# Side-chain swaps in a nanobody against a HEAT repeat protein

The target was a HEAT repeat domain-containing protein from a marine sediment metagenome, possibly one domain of it: MAENKDVEGLIGVLIHNKNKHIVKRAIFALGEIKDKKAVEPLIEVGLKSGLITIRSAAIRALGDIGSNEAVKPLTMLMNDEKEKLNVREEISEVLGKIASEEVVTSLIAALG

The starting binder was a nanobody (VHH): EVQLVESGGGLVQAGGSLRLSCVASGITVKDHALAWYRQPPGNERDWVATIWSKHTEYADSVKGRFTVSRDNAKNTLYLQMNSLEPEDTATYYCWDANEDIWGQGTLVTVSS

Predicted starting complex, target first:
């Protein structure tokens, strides 16, 4: 499990590093770590990036983390007609992944 | 079209204060990660400060002396610089991390 220092450093790279190749690597690492601390910065900077490669990386990382906090921002981007088709398809896949986990959780709660 | 226009640079004596402004158009400053970078003569651009969501972050060299803020009504990012030192001499740039767009810069010269 990654230490808080590692996650905070990677978030800093995402937020303010001007080298976008390094930023993309940080996003990948944040998705692998799956710490929910990364969700807000991935949404606010990664998902809302004007750069398709950064948006795609952020979408994938948010899917890997699986937080419900990402559902509304992802849905908004999926419905944005200005967004590239391949990115919108990627969002659909990620939303399905997150939704499957939510359904399981809801079923467990209902059986109780 | 996204545009960032810096102003407020000038000549100031060591120990003095200066406030830089960055007026944004084509974006809403409260929704983006916005940063100040500076480029000392003959050097690369160095990160100074970032504001995103409810968070502010600073390079170690400016902590306690500089404050980044924004005015959402004026769609403007600010950098309040106190206790200026000759080492703070640089061209200061406003940068939108989401769009990867730079302003044209404003020169700050700190004399001893």
């Amino acid at each position: 499990m990654a230490e808080n220092k590692d996650v905070e450093g990677l978030i800093g790279v995402l937020i303010h590093n001007k080298n976008k190749h390094i930023v993309k690597r940080a996003i990948f690492a944040l998705g692998e770590i799956k710490d929910k601390k990364a969700v807000e910065p991935l949404i606010e900077v990664g998902l809302k990036s004007g750069l398709i490669t950064i948006r795609s990386a952020a979408i994938r990382a948010l899917g890997d983390i699986g937080s419900n906090e990402a559902v509304k921002p992802l849905t908004m981007l999926m419905n944005d007609e200005k967004e590239k088709l391949n990115v919108r398809e990627e969002i659909s896949e990620v939303l399905g992944k997150i939704a499957s986990e939510e359904v399981v959780t809801s079923l467990i709660a209902a059986l109780g | 079209e996204v545009q960032l226009v810096e102003s407020g640079g000038g000549l100031v004596q060591a120990g003095g204060s200066l406030r830089l402004s960055c007026v944004a158009s084509g974006i809403t400053v409260k929704d983006h990660a916005l940063a100040w970078y500076r480029q000392p003569p003959g050097n690369e651009r160095d990160w100074v400060a970032t504001i995103w969501s409810k968070h502010t972050e600073y390079a170690d060299s400016v902590k306690g002396r500089f404050t980044v803020s924004r005015d959402n009504a004026k769609n403007t990012l600010y950098l309040q610089m106190n206790s200026l030192e000759p080492e703070d001499t640089a061209t200061y740039y406003c940068w939108d991390a989401n769009e990867d767009i730079w302003g044209q810069g404003t020169l700050v010269t700190v004399s001893s």

The site spanned two stretches of helix and loop. In the first, target Ile15, His16, Lys18 and Lys20 met largely aromatic binder residues, including framework Tyr37, Trp47 and Trp102. In the second, target Glu40 and Pro41 faced the binder's CDR2 loop, while the backbone of target Glu44 and Gly50 hydrogen-bonded to CDR3. Numbering is sequential along each chain and follows no antibody scheme.

All structures and changes in binding were computed, and none was measured. A script chose the swaps, and each variant was compared with its parent, the best design up to that point.

## S53Y/D100E

Binder Ser53 hydrogen-bonded to target Glu40, and binder Asp100 lay against target Lys20. The variant was predicted to bind far worse. It could not be placed reliably on the target, so no contacts were available to show whether the bulky ring or the longer acid was responsible.

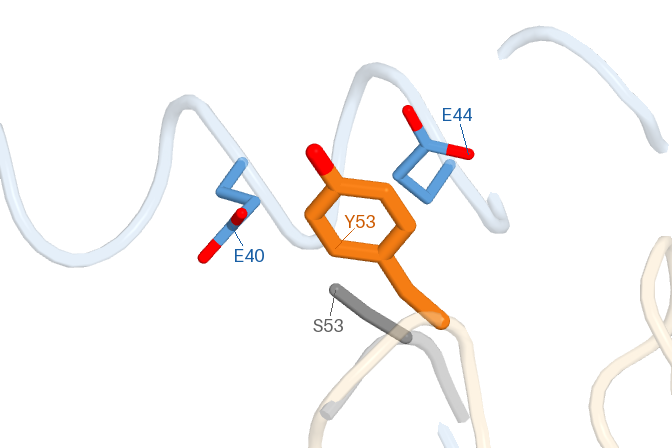
S53Y is shown near target Glu40 and Glu44, with the old side chain gray, the new one orange and target residues blue. Dashes in these pictures mark polar contacts in a single prediction; only those that persist from model to model count as bonds in the text.

## W52Y/H55N

In CDR2, Trp52 covered target Ile15, Glu40 and Pro41, and binder His55 hydrogen-bonded to that glutamate. The predicted effect was strongly negative. The new Tyr52 no longer reached target Glu40, and the new Asn55 only grazed it. Some packing appeared elsewhere, but binder Tyr37 lost its hold on target Lys18. The smaller side chains may have let the nanobody shift.

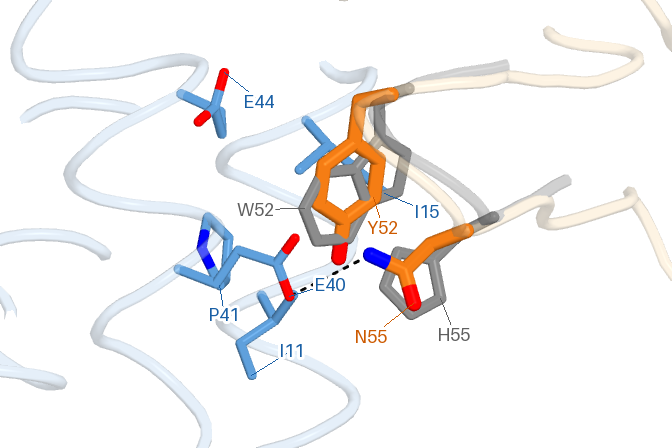
W52Y/H55N is shown with target Ile15, Glu40 and Pro41.

## A97P/D100A

Binder Ala97 and Asp100 both met target Lys20, the former through a backbone hydrogen bond. This pair was far inferior by the score and gave no dependable pose. Proline may have constrained CDR3 unfavorably, while alanine removed a negative charge beside the lysine.

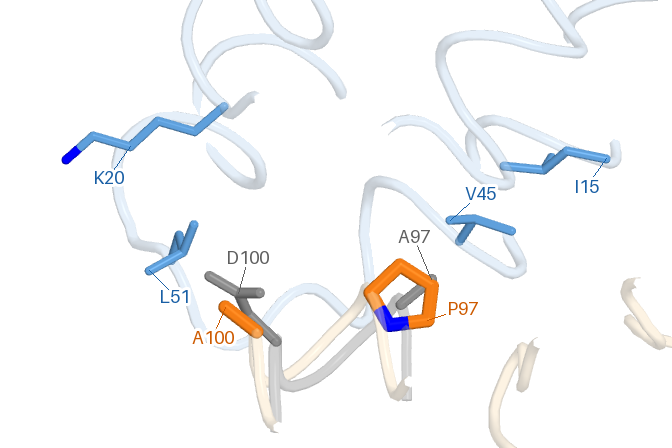
A97P/D100A is shown with target Ile15, Lys20, Val45 and Leu51.

## E57R/W95Y

Binder Glu57 only brushed target Ile15 and His16, whereas binder Trp95 rested against target His16, Lys18 and Lys20. The swaps were predicted to be very harmful, and the binding geometry became uncertain. Tyrosine may have covered too little of the surface that the larger indole had occupied, although its effect was not isolated.

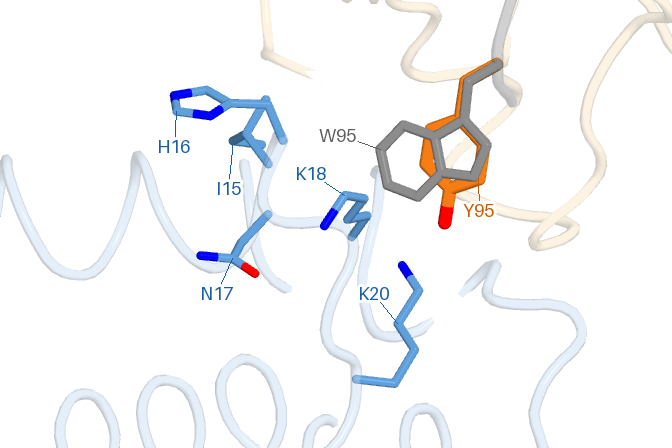
W95Y is overlaid on the parent's pose, near target His16, Lys18 and Lys20.

## S53R/N98Q

Binder Ser53 hydrogen-bonded to target Glu40, and binder Asn98 to the backbone of target Glu44 and Gly50. Predicted binding was much worse, with no well-defined complex. Arginine offered a charge complementary to the nearby glutamates, but the cause of the decline could not be traced to either swap.

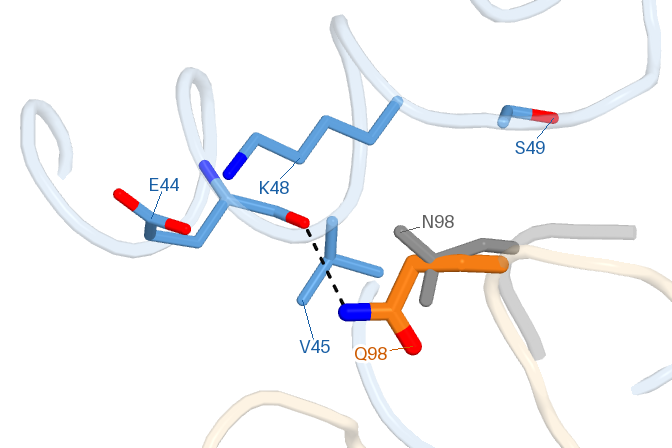
N98Q is shown with target Glu44, Val45, Lys48 and Ser49.

## S53K/E99K

Lysines replaced binder Ser53, a partner of target Glu40, and binder Glu99, which lightly touched target Lys48 and Gly50. The variant was inferior by the score. Its Lys53 formed salt bridges with target Glu40 and Glu44, while its Lys99 found no lasting partner. Exposed salt bridges often repay little of the cost of shedding water, and reversing a charge near target Lys48 may have added repulsion.

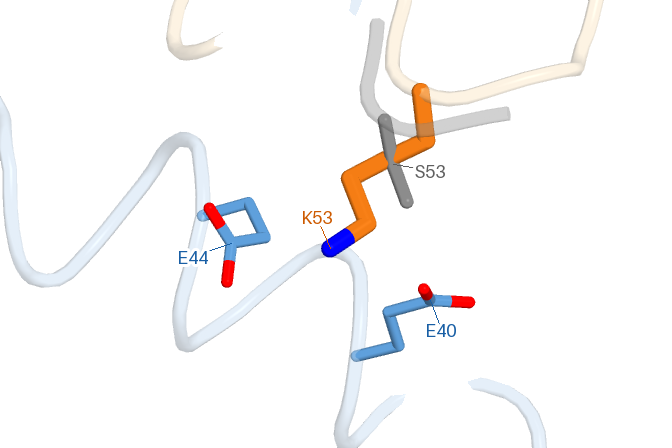
S53K is shown beside target Glu40 and Glu44.

## N98K/D100E

In CDR3, Asn98 held the backbone of target Glu44 and Gly50, and binder Asp100 adjoined target Lys20. Replacing them had a large negative predicted effect and left the pose unresolved. A new lysine close to target Lys48 was one plausible liability.

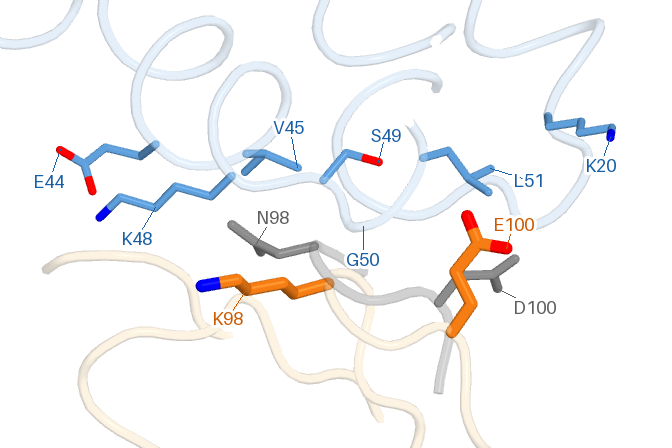
N98K/D100E is shown with target Lys20, Glu44, Lys48 and Gly50.

## T50H/K54N

Binder Thr50 touched target Ile15, and binder Lys54 formed a salt bridge with target Glu40. The variant was predicted to bind much worse, and no reliable arrangement emerged. Histidine may have crowded the isoleucine, and neutral asparagine could not have preserved the ion pair.

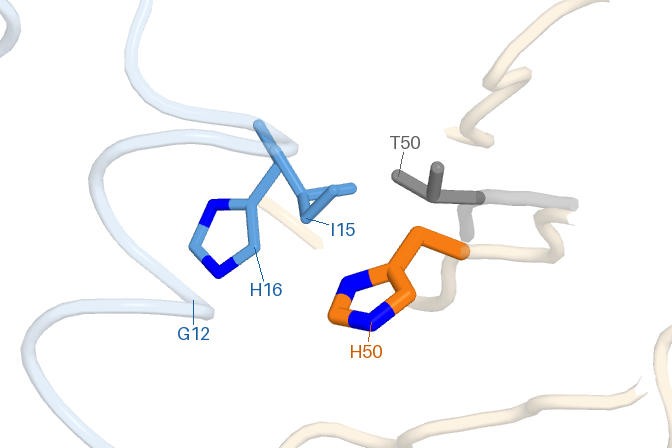
T50H is shown near target Gly12, Ile15 and His16.

## T50H/W52S

Binder Thr50 and Trp52 shared target Ile15, with the tryptophan extending to target Glu40 and Pro41. By the score, the result was far inferior. Its placement was uncertain, but serine probably left much of this surface uncovered. T50H had now featured in two steep declines, though never alone.

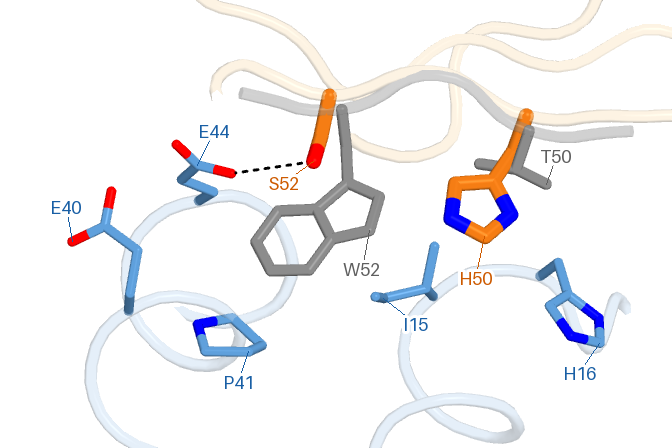
T50H/W52S is shown with target Ile15, His16, Glu40 and Pro41.

## N98Q/D100W

Binder Asn98 bonded to the backbone of target Glu44 and Gly50, while binder Asp100 contacted only target Lys20. This variant was predicted to bind better and became the parent.

The new Gln98 kept both bonds and added packing against target Val45, Lys48 and Ser49. The new Trp100 spread across target Lys18, Asn19, Lys20, Val23 and Leu51 and hydrogen-bonded to target Ser49. Binder Ala33 gained contact with target Val45, while binder Ala97 lost its bond to target Lys20. An indole suits a patch of aliphatic residues and lysine stems, so added burial was a likely reason, although the two swaps were not separated.

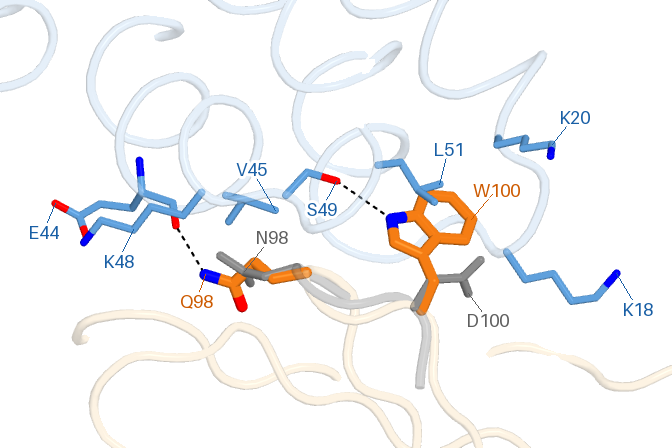
N98Q/D100W is shown with target Lys18, Lys20, Val45, Lys48, Ser49 and Leu51.

## T50K/W95L

In the new parent, binder Thr50 met target Ile15 and His16, and binder Trp95 lay against target Lys18. The pair was predicted to be highly harmful and yielded no trustworthy pose. Lysine may have put a charge into a tight space, and leucine lacked the flat face that tryptophan offered the target lysine.

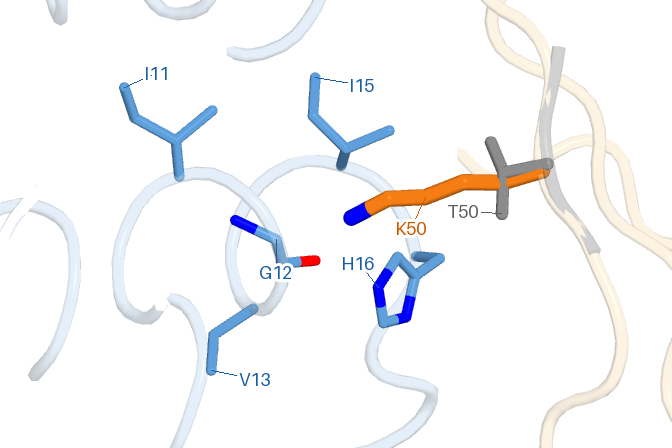
T50K is overlaid on the parent's pose, near target Gly12, Ile15 and His16.

## Q98N/W100Q

Binder Gln98 ran along the target segment from Glu44 to Gly50, and binder Trp100 covered the patch around target Lys20 and Leu51. The predicted effect was negative. The restored Asn98 hydrogen-bonded to target Glu44, Lys48, Ser49 and Gly50, but binder Gln100 reached only target Lys20 and Leu51, and binder Ala33 left target Val45. The extra polar bonds apparently did not compensate for lost packing.

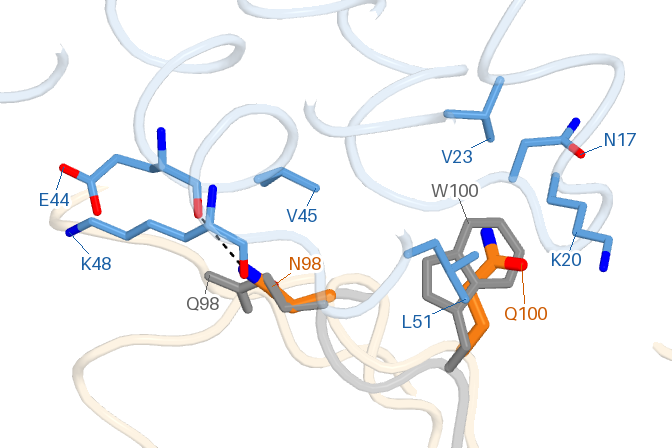
Q98N/W100Q is shown with target Lys20, Val23, Glu44, Lys48 and Leu51.

## W52N/Q98D

Binder Trp52 contacted target Ile15, Glu40, Pro41 and Glu44, and binder Gln98 bonded to the backbone of target Glu44 and Gly50. The variant proved far inferior by the score, with no settled orientation. Asparagine probably sacrificed packing, and an aspartate side chain could not have donated a hydrogen bond to a backbone carbonyl.

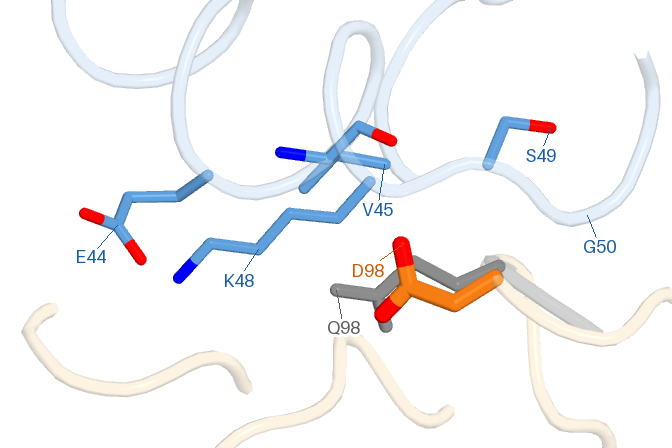
Q98D is overlaid on the parent's pose, beside target Glu44, Lys48 and Gly50.

## A33L/S53T

In CDR1, Ala33 touched target Val45, while in CDR2, Ser53 bonded to target Glu40. Much worse binding was predicted, and the complex could not be modelled with confidence. Leucine may have been too large for the gap beside the valine, though a contribution from threonine remained possible.

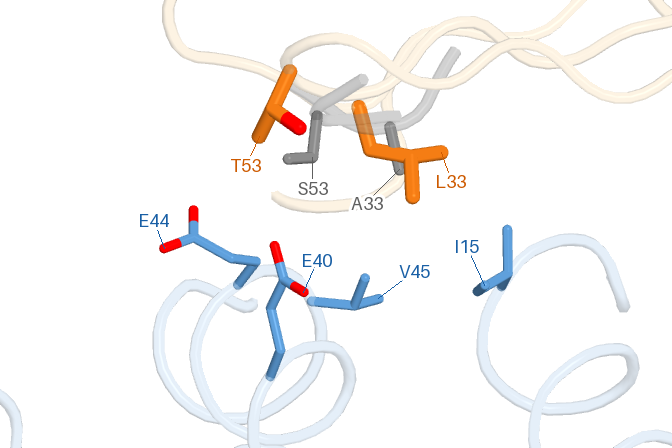
A33L/S53T is shown with target Ile15, Glu40, Glu44 and Val45.

## S53V/Q98M

Binder Ser53 hydrogen-bonded to target Glu40, and the side chain of binder Gln98 to the backbone of target Glu44. The swaps were predicted to be helpful, and both were carried forward with Trp100 in the new parent.

Both hydrogen bonds disappeared. Binder Val53 instead leaned on target Glu44, while binder Met98 lay against target Val45 and Lys48 and kept the main-chain bond to target Gly50. Nonpolar groups may have been cheaper to bury here than polar ones, but the gain could not be assigned to either swap.

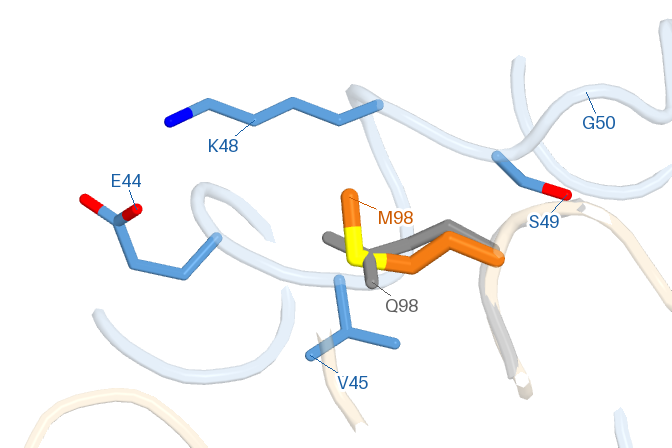
Q98M is shown with target Glu44, Val45, Lys48 and Gly50.

## A33P/A97T

Binder Ala33 sat against target Val45, and binder Ala97 scarcely reached target Ile15. The predicted effect was sharply negative. The new Pro33 kept the valine contact, and the new Thr97 both packed against target Ile15 and bonded to its backbone, but binder Met98 lost target Val45. These contacts did not readily explain so large a decline.

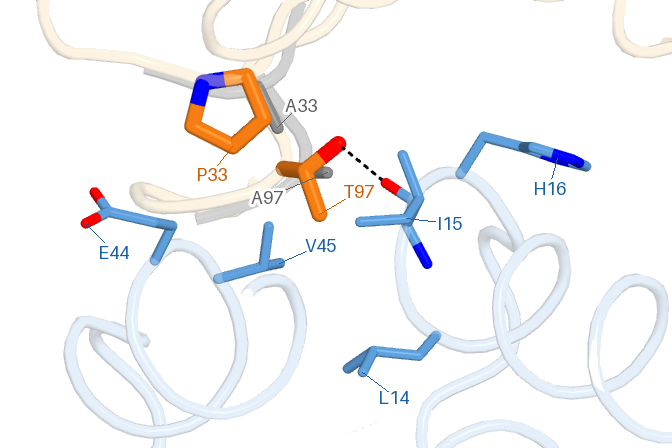
A33P/A97T is shown with target Ile15, His16, Glu44 and Val45.

## A33Y/T50N

Binder Ala33 faced target Val45, and binder Thr50 faced target Ile15 and His16. Their replacement was predicted to be very harmful, leaving no credible pose. Tyrosine may have overfilled a small space, while asparagine lacked threonine's methyl group for nonpolar contact.

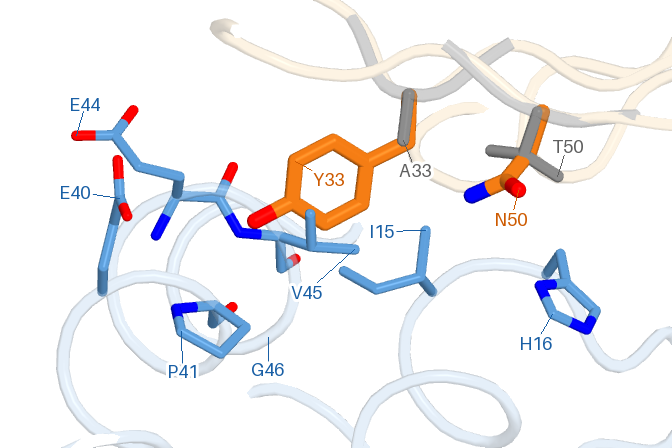
A33Y/T50N is overlaid on the parent's pose, near target Ile15, His16 and Val45.

## W52Y/M98S

Binder Trp52 covered target Ile15, Glu40 and Pro41, and binder Met98 contacted target Val45, Lys48 and Gly50. The variant was predicted to bind far worse. Its Tyr52 exchanged target Glu40 for Val45, and its Ser98 kept only the main-chain bond. Binder Tyr37 and Trp95 lost interactions with target Lys18, as did binder Thr50 with target His16. As in the earlier W52Y variant, reduced bulk seemed to loosen distant parts of the interface.

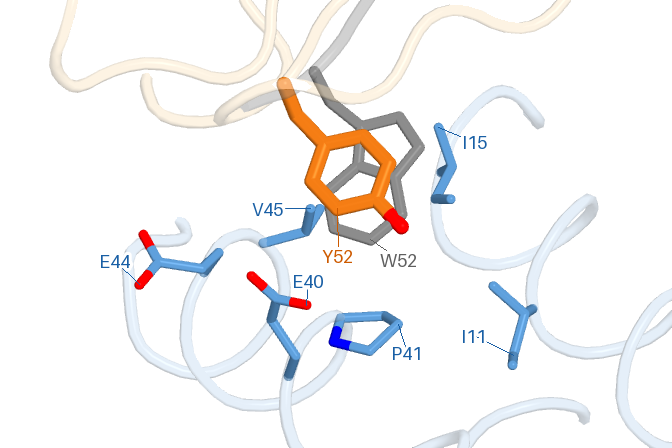
W52Y is shown with target Ile15, Glu40, Pro41 and Val45.

## E57R/M98Y

Binder Glu57 skimmed target Ile15 and His16, and binder Met98 rested on target Val45 and Lys48. This combination was greatly inferior by the score. The new Arg57 formed a salt bridge with target Glu8, and the new Tyr98 engaged target Glu44, Lys48 and Gly50 but not Val45. Binder Ala33 also lost that valine, binder Thr50 lost target His16, and binder Tyr37 lost its bond to target Lys18. The new contacts may have drawn the nanobody out of position.

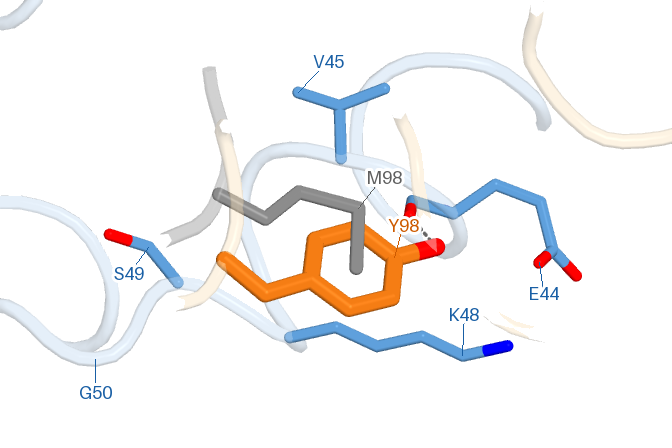
M98Y is shown with target Glu44, Val45, Lys48 and Gly50.

## S53V/N98M/D100W relative to the start

The best design carried these three swaps and was predicted to bind far better than the starting nanobody, with a confidently modelled interface.

Its sequence was: EVQLVESGGGLVQAGGSLRLSCVASGITVKDHALAWYRQPPGNERDWVATIWVKHTEYADSVKGRFTVSRDNAKNTLYLQMNSLEPEDTATYYCWDAMEWIWGQGTLVTVSS

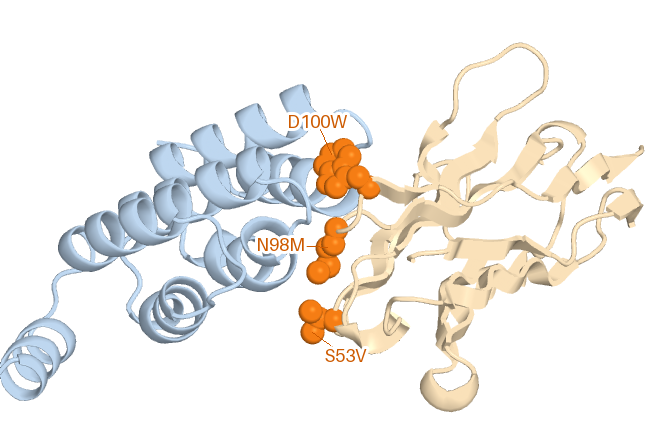
The whole final complex is shown with the target pale blue, the binder pale orange and side chains differing from the start as orange spheres.

## What the predictions favored

The predictions favored broader nonpolar packing around a retained aromatic core. At binder position 100, tryptophan spanned the stems of target Lys18 and Lys20 and the aliphatic Val23 and Leu51. At position 98, a long, flexible, uncharged side chain, methionine in the best design, lay along target Val45 and Lys48 while the main chain bonded to target Gly50. Valine at position 53 accompanied it, against target Glu44.

The rest of the modelled interface relied on binder Trp52 over target Ile15 and Pro41, binder His55 bonded to target Glu40, and binder Tyr37, Trp47, Trp95 and Trp102 around target His16 and Lys18. The framework aromatics among these were never varied. Small residues appeared to suit binder positions 33 and 50.

The predictions disfavored variants that shrank binder Trp52 or Trp95, enlarged Ala33, Thr50 or Ala97, or placed a charge at position 98. Every variant that introduced lysine or arginine was predicted to bind worse, even when new salt bridges formed, and extra hydrogen bonds did not offset lost packing. Because swaps were always made in pairs, these preferences for individual positions remained inferences.